# Fitting a helical minibinder to aminopyrimidine aminohydrolase

This site on the aminopyrimidine aminohydrolase from Synergistales posed a problem of mixed chemistry. Aromatic rings, leucines and a methionine lay among acidic and basic side chains, so a binder had to cover greasy surface without stranding charges away from water. Effects on binding, like the structures, were predicted by computation, with no experimental measurements involved.

Target sequence: MVKRLSEILWEENQDIAQSCLNHPFVQGIASGALEREKFNWYVGQDYFYLHAFAKAFCLATVKTPDAEGMRAFHKLAGGALGEMKLHKGFEETLAAEVEKVIPSKATRMYTDFLLATAWSSDAGLIAAATTPCNRLYAWLGQNLKGHLDDESNPYIDWILMYSSDSFEELAKETERLVDLYALDDENTRSVYRYAMICEYEFFDAAWKYSPPEAEL

Starting minibinder, 71 residues: QRRRRLSREERDAILAIFVEAVEESGDDDLEFLWLRYIRYLLPEYGLDRSEARELRREIVSRAAAILEERQ

In silico complex, binder last:
């Protein structure tokens, strides 16, 4: 059996995937020991990321050559937009003290990359740029399933969501779009790997975050 | 963070936003969408696990009824 391009891309980036799994931010989610300030900061950065992610899928919708891809990318954009709406709605409804999002350097690295790729490239490269967000997270969640019995872990819903069968299907859908539209070439490999690096940097920035007063 | 129980008004507002988000997603897996959208809820809003499970059951059930009526 010939391996699909999406499988090859994932296999080629296992070094980064392992670095993410072993990262103290991700392990802190697993154990429940991650400081809430770091997690809350990460949540604020994720909202900014979702905006770029949704736009990338909208551009892929316009750029895809057929109705099948248009429907698939449109559905992916809708999911990201729905997530943004609920994120904002929770903040407004529950009067949460969420700091205004100022995107970090790691966030801008990722969002600038996504938007540059989405504007300049075809639907196949956009699929390659957006797949690591889903595939890496599904793999991380699945590797952390053993922690789901810990009722005291405040981050259980993160693990539960990303380890779910439904999220695996979302990851498979983005991989299917890679297999349909991306070329097996160095540009696709470079784009996918860059997105994987951005995922690591996103966790690392959240781990290194300290509230200004905590630094004393 | 202190423990929090949501008012009826807050639950109704969350339900309305969730239904709109589900409709925008084009997906009908309400349990998955709830998790996808609320995975941050416990640490940020101070709900305990029992209250989070009760909220999930209420919102998913009420959303399913609303969406079924719109079909």
């Amino acid at each position: 059996m010939v391996k699909r391009l999406s499988e090859i891309l994932w296999e080629e980036n296992q070094d980064i995937a392992q670095s993410c799994l072993n990262h103290p931010f991700v392990q802190g989610i697993a154990s429940g020991a991650l400081e809430r300030e770091k997690f809350n900061w990460y949540v604020g950065q994720d909202y900014f990321y979702l905006h770029a992610f949704a736009k990338a899928f909208c551009l892929a919708t316009v750029k895809t050559p057929d109705a099948e891809g248009m429907r698939a990318f449109h559905k992916l954009a809708g999911g990201a937009l729905g997530e943004m709406k609920l994120h904002k709605g929770f903040e407004e409804t529950l009067a949460a003290e969420v700091e205004k999002v100022i995107p970090s350097k790691a966030t801008r690295m990722y969002t600038d990359f996504l938007l540059a790729t989405a504007w300049s490239s075809d639907a196949g490269l956009i699929a390659a740029a957006t797949t690591p967000c889903n595939r890496l997270y599904a793999w991380l969640g699945q590797n952390l399933k053993g922690h789901l019995d810990d009722e005291s872990n405040p981050y259980i819903d993160w693990i539960l969501m990303y380890s779910s069968d439904s999220f695996e299907e979302l990851a498979k859908e983005t991989e299917r779009l890679v297999d349909l539209y991306a070329l097996d070439d160095e540009n696709t490999r470079s784009v996918y790997r860059y997105a994987m690096i951005c995922e690591y940097e996103f966790f690392d920035a959240a781990w290194k975050y300290s509230p200004p007063e905590a630094e004393l | 963070q202190r423990r929090r129980r949501l008012s009826r008004e807050e639950r109704d507002a969350i339900l309305a936003i969730f239904v709109e988000a589900v409709e925008e997603s084009g997906d009908d897996d309400l349990e998955f969408l709830w998790l996808r959208y609320i995975r941050y809820l416990l640490p940020e809003y101070g709900l305990d696990r029992s209250e989070a499970r009760e909220l999930r059951r209420e919102i998913v059930s009420r959303a399913a009824a609303i969406l079924e009526e719109r079909q």

Each step changed binder residues in the best design so far and was judged against that design.

## Step 1: E24W, R36N and Y45N

Glu24 in helix 1 formed a salt bridge with target Lys85. In helix 2, Arg36 paired with target Glu83 and lay against Gly79 and Met161, while Tyr45 touched target Leu94. The calculation strongly disfavored the combination. No reliable binding mode emerged, perhaps because both ion pairs were removed.

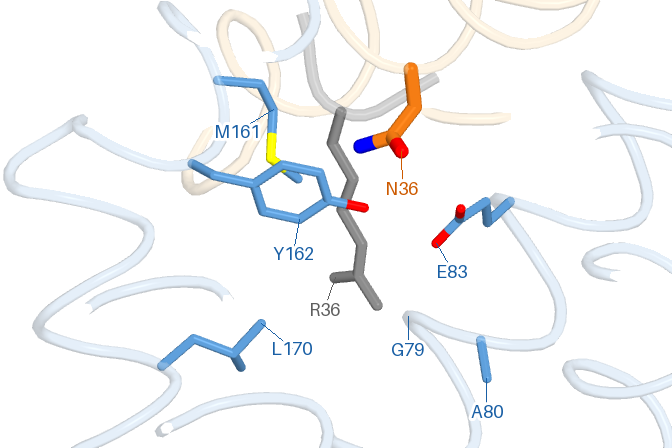
R36N overlaid on the earlier pose, with the old side chain gray, the new one orange, and target residues including Glu83 and Met161 blue. Each close-up shows one of several predicted models, with close polar atoms joined by dashes; the text follows the consensus of the predictions, so the two can differ.

## Step 2: D29S, R36I and Y45W

Arg36 and Tyr45 were replaced again, along with loop residue Asp29, which hydrogen-bonded to target Ser166. This was predicted to weaken binding greatly, and the binder's placement became uncertain. Isoleucine's inability to pair with target Glu83 was one possible cause among several.

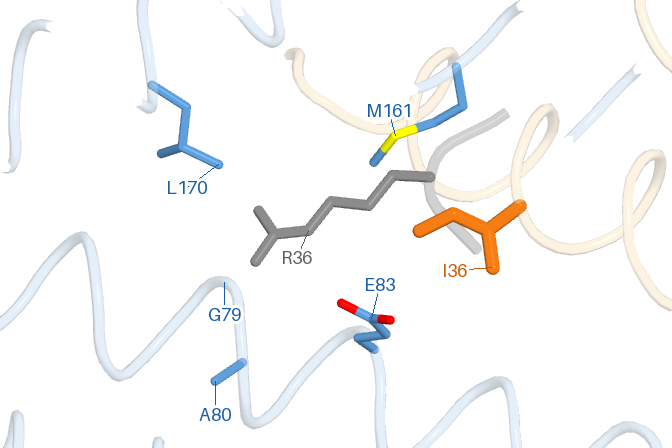
R36I overlaid on the earlier pose, near target Gly79, Glu83 and Met161.

## Step 3: E10N

Glu10 in helix 1 rested on target Thr93 and Leu94. Asparagine there was computed to be unfavorable. It retained only Leu94, possibly for lack of reach, and binder Ile17 lost contact with target Lys85.

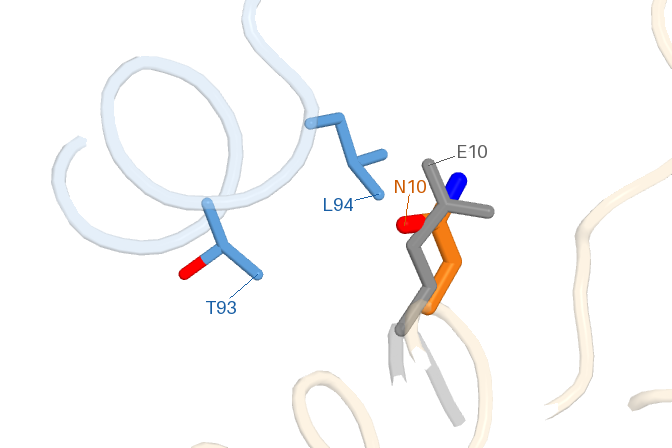
E10N beside target Thr93 and Leu94.

## Step 4: Y40F

Tyr40 in helix 2 sat among target Phe39, Val43 and His87 and hydrogen-bonded to Asp46. Removing its hydroxyl was predicted to diminish binding. Phenylalanine kept target Val43 and His87 but lost Phe39 and the hydrogen bond, suggesting that the hydroxyl helped seat the ring in this pose.

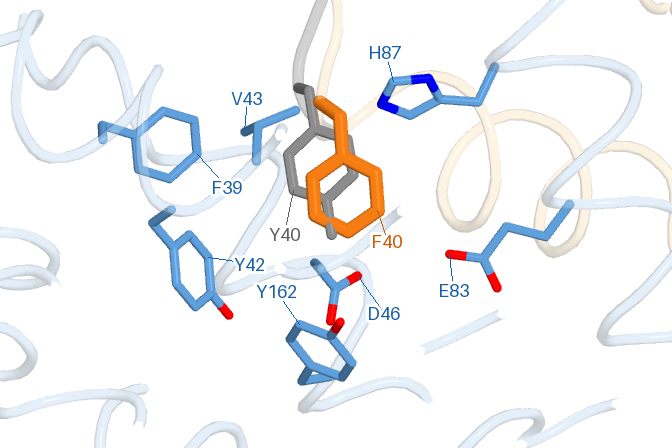
Y40F among target Phe39, Val43, Asp46 and His87.

## Step 5: E44Y

Glu44 in helix 2 only grazed target Asn40, Val43 and Val98. Tyrosine was disfavored by the calculation. It packed against target Asn40, Ala96 and Val98, but binder Phe18 and Trp34 lost their respective contacts with target Leu86 and Phe90. Accommodating the ring may have cost better packing elsewhere.

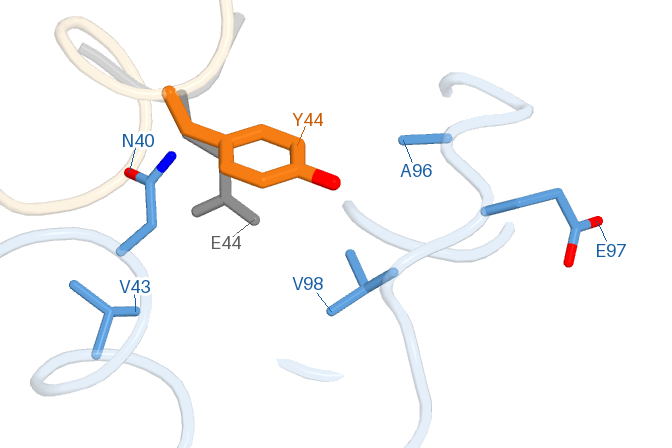
E44Y near target Asn40, Ala96 and Val98.

## Step 6: E20N

Glu20 in helix 1 made a salt bridge to target Lys85. The neutral replacement was predicted to weaken binding. Asn20 still touched the lysine, so the missing charge pair was the likely cause, although binder Ile17 also lost that lysine.

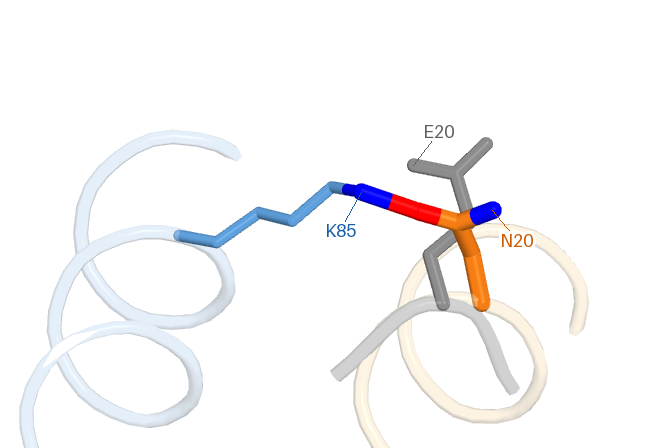
E20N beside target Lys85.

## Step 7: E10Q and F32V

Glu10 touched target Thr93 and Leu94, while Phe32 in helix 2 covered target Met161, Ser166 and Phe167. Together the changes were computed to be highly unfavorable, leaving no dependable pose. Valine may have been too small for that patch, but its effect was not isolated.

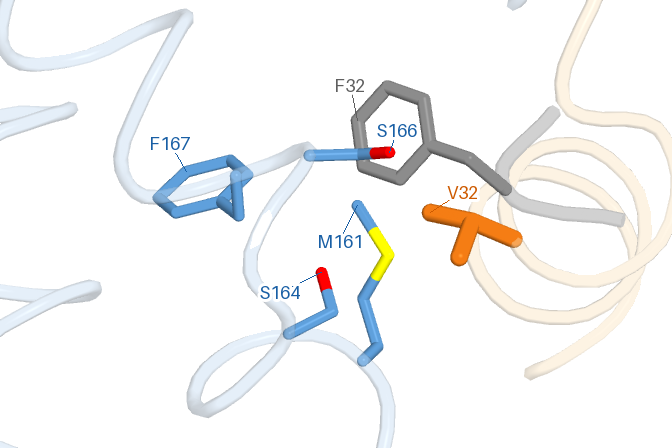
F32V near target Met161, Ser166 and Phe167.

## Step 8: R36M

Binder Arg36, which contacted target Gly79, Glu83 and Met161, was now changed alone. Methionine was predicted to diminish binding sharply. The complex could not be modelled with confidence. Since methionine offered a long, flexible chain without charge, the salt bridge to Glu83 was probably the important loss.

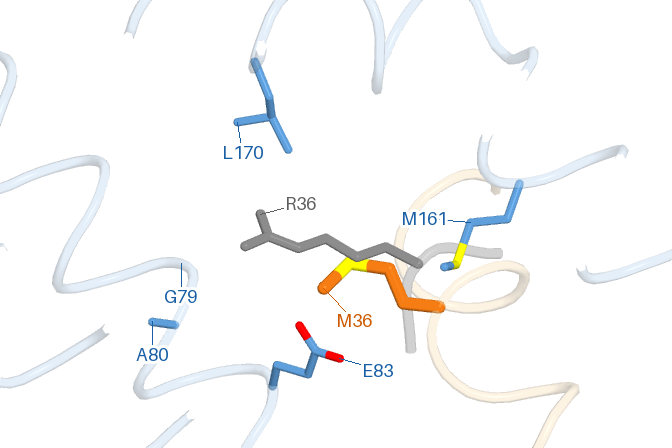
R36M near target Gly79, Glu83 and Met161.

## Step 9: D27E and Y40F

Loop residue Asp27 brushed target Lys75, and Tyr40 held its hydrogen bond to target Asp46. The calculation heavily disfavored this pair and gave no trustworthy pose. The missing hydroxyl probably contributed, but the contacts did not explain why the penalty exceeded that of Y40F alone.

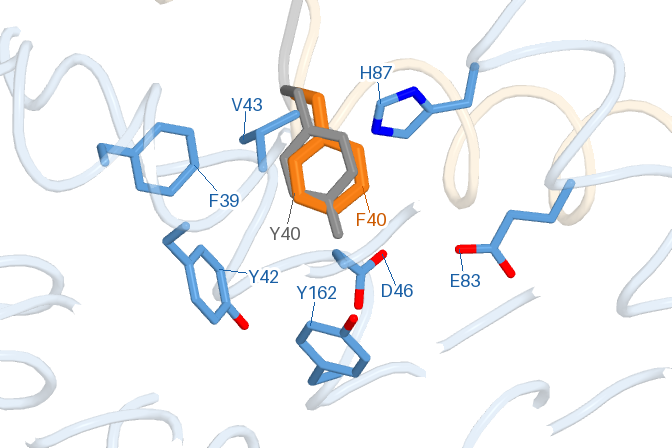
Y40F with target Phe39, Val43, Asp46 and His87.

## Step 10: L42R

Leu42 in helix 2 made only glancing contact with target Asp157. Arginine was predicted to strengthen binding, and this variant replaced the starting sequence as the best design so far.

Arg42 formed a salt bridge with target Asp157 and lay along Ile156, plausibly suiting both with its charged tip and aliphatic stem. The pose also shifted: binder Glu24 moved onto target Leu81 and Gly82, while binder Glu10 left target Leu94 and binder Ile14 left target Phe90.

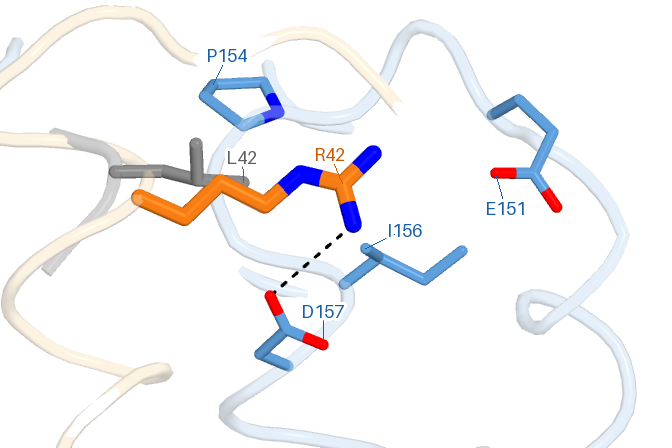
L42R beside target Ile156 and Asp157.

## Step 11: E10R, E24L and D29N

Glu10 now lacked a steady partner, Glu24 touched target Leu81 and Gly82, and Asp29 hydrogen-bonded to target Ser166. The trio was computed to be favorable and was carried forward.

Leu24 packed against target Lys85, Arg10 remained unpartnered, and Asn29 merely skimmed target Ser166. Binder Ala21 gained target Gly82, while binder Tyr40 lost its bond to target Asp46. Leucine may have suited the lysine's hydrocarbon stem, though no single change could be credited.

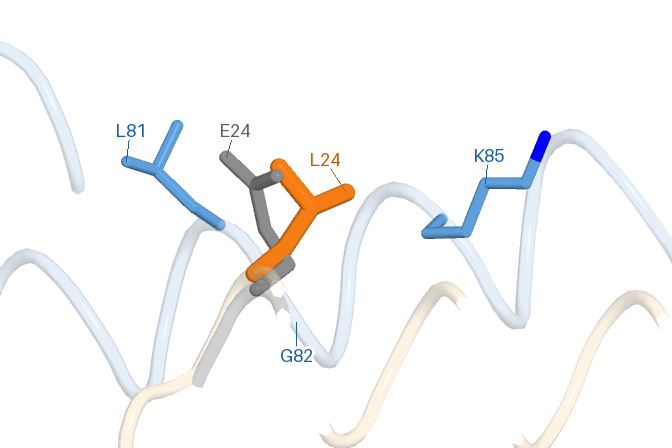
E24L near target Leu81, Gly82 and Lys85.

## Step 12: R4I and L41K

Arg4, in the N-terminal loop, paired with target Glu97, and Leu41 in helix 2 lightly touched target Phe90. These changes were predicted to weaken binding severely. Neither new residue found a stable contact, the pose shifted, and binder Tyr40 lost target His87 and Phe90. The broken ion pair, a new charge near hydrophobic surface, or both could have been responsible.

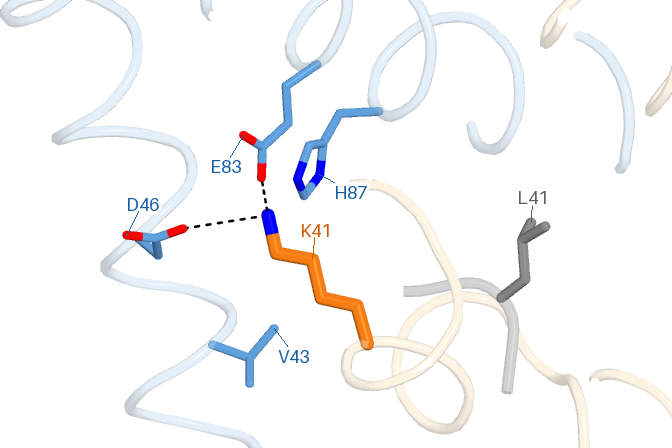
L41K with the old binder overlaid on the new pose, near target Val43, Asp46, Glu83 and His87.

## Step 13: F32S and R39I

Phe32 covered target Met161, Ser166 and Phe167. Arg39 in helix 2 paired with target Glu83, hydrogen-bonded to Tyr162 and lay against Asp157, Trp158 and Met161. The calculation disfavored replacing them. Ser32 scarcely reached the target, and Ile39 kept much of the packing but neither polar link. Either loss might have explained the result.

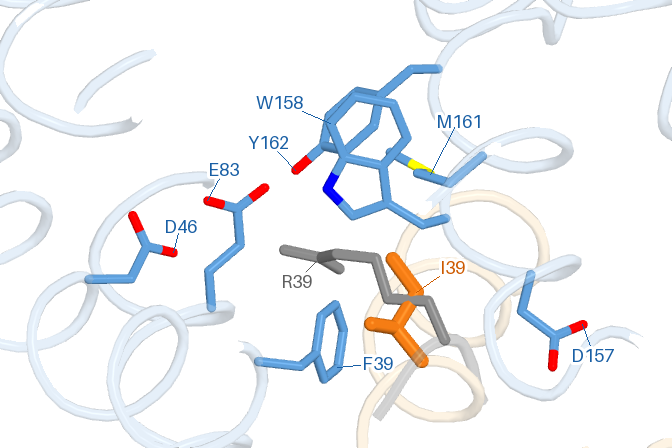
R39I among target Glu83, Trp158, Met161 and Tyr162.

## Step 14: L35A and Y40L

Leu35 in helix 2 touched target Leu160 and Met161. Tyr40 contacted target Phe39, Val43, His87 and Phe90, hydrogen-bonding to His87. The two smaller side chains were predicted to boost binding, and both were kept.

Ala35 retained target Met161, Leu40 retained the tyrosine's packing partners, and binder Arg39 gained a hydrogen bond to target His87. Unlike in step 4, the bond to target Asp46 was already gone, so the hydroxyl may have become dispensable. Neither change was tested alone.

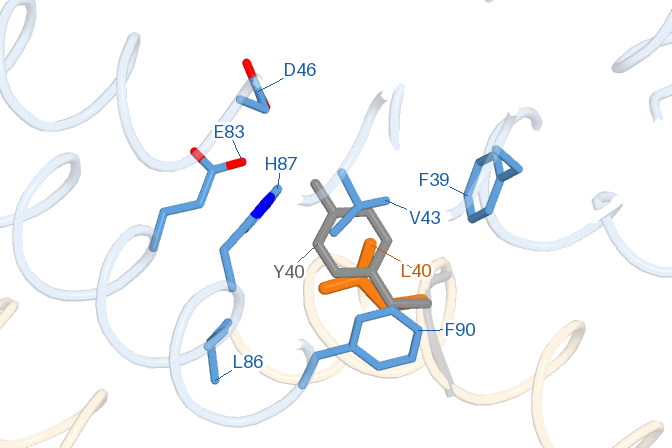
Y40L among target Phe39, Val43, His87 and Phe90.

## Step 15: W34F

Trp34 in helix 2 had no persistent target contact at this stage. Phenylalanine was computed to be very unfavorable, with no reliable pose. Interface contacts did not explain this, though the tryptophan might have supported the binder's own fold.

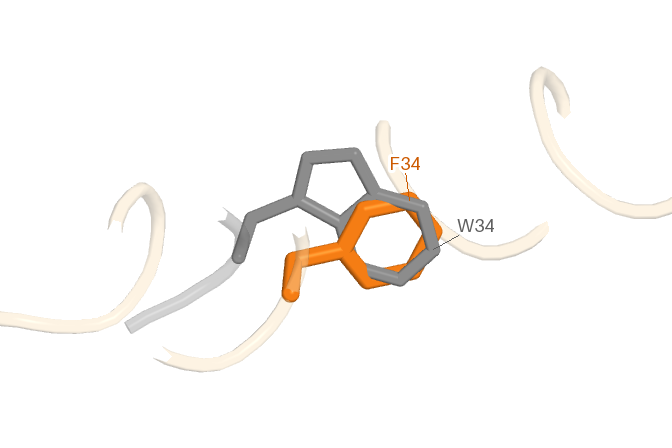
W34F, with no target residue close enough to be drawn.

## Step 16: A35S and R42L

Ala35 touched target Met161, while Arg42 rested on target Ile156 and paired with Asp157. The combination was predicted to diminish binding substantially. In a shifted pose, Ser35 and Leu42 only grazed target Met161 and Asp157, respectively. Losing the salt bridge was a likely cause, consistent with step 10, though serine may also have suited the methionine poorly.

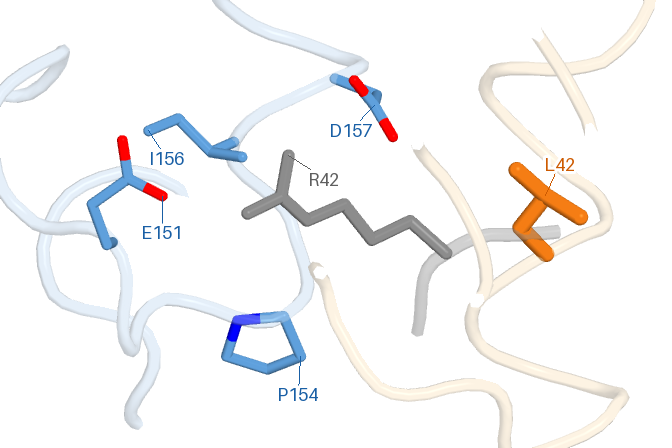
R42L beside target Ile156 and Asp157.

## The resulting design

The best design overall came from step 14 and carried E10R, E24L, D29N, L35A, Y40L and L42R. The calculation strongly favored it over the start, and its interface was modelled with confidence.

Final sequence: QRRRRLSRERRDAILAIFVEAVELSGDDNLEFLWARYIRLLRPEYGLDRSEARELRREIVSRAAAILEERQ

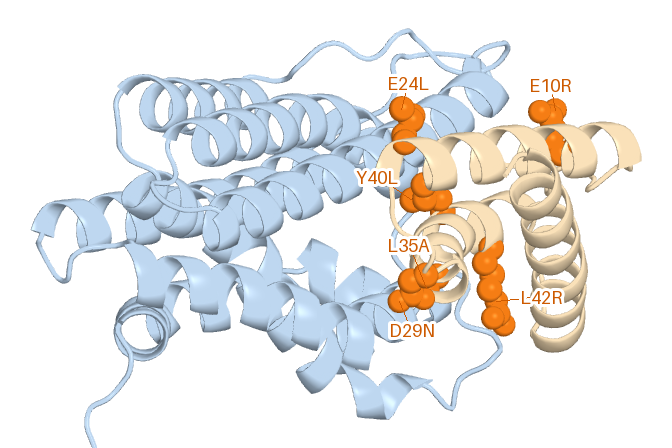
The final complex, with the target pale blue, the binder pale orange, and side chains differing from the start as orange spheres.

## What this target wanted from a binder

The predictions favored arginines along helix 2 facing the target's acids: binder Arg36 and Arg39 at target Glu83, and binder Arg42 at target Asp157. Single changes supported positions 36 and 42, whereas position 39 was changed only in a pair. Opposite target Lys85, the preference was for an acid, binder Glu20.

Around these charges, the favored design placed nonpolar side chains: Phe32 and Ala35 on target Met161, Leu24 on target Leu81 and Lys85, and Leu40 among target Phe39, Val43, His87 and Phe90. Its Arg4 also paired with target Glu97. Support for these choices came from combined changes.

The predictions argued against neutralizing binder positions 20, 36 or 42, putting tyrosine at 44, and probably shrinking Phe32. They also discouraged removing the Tyr40 hydroxyl while it still bonded to target Asp46, and trading Trp34 for phenylalanine even when it made no steady contact with the target.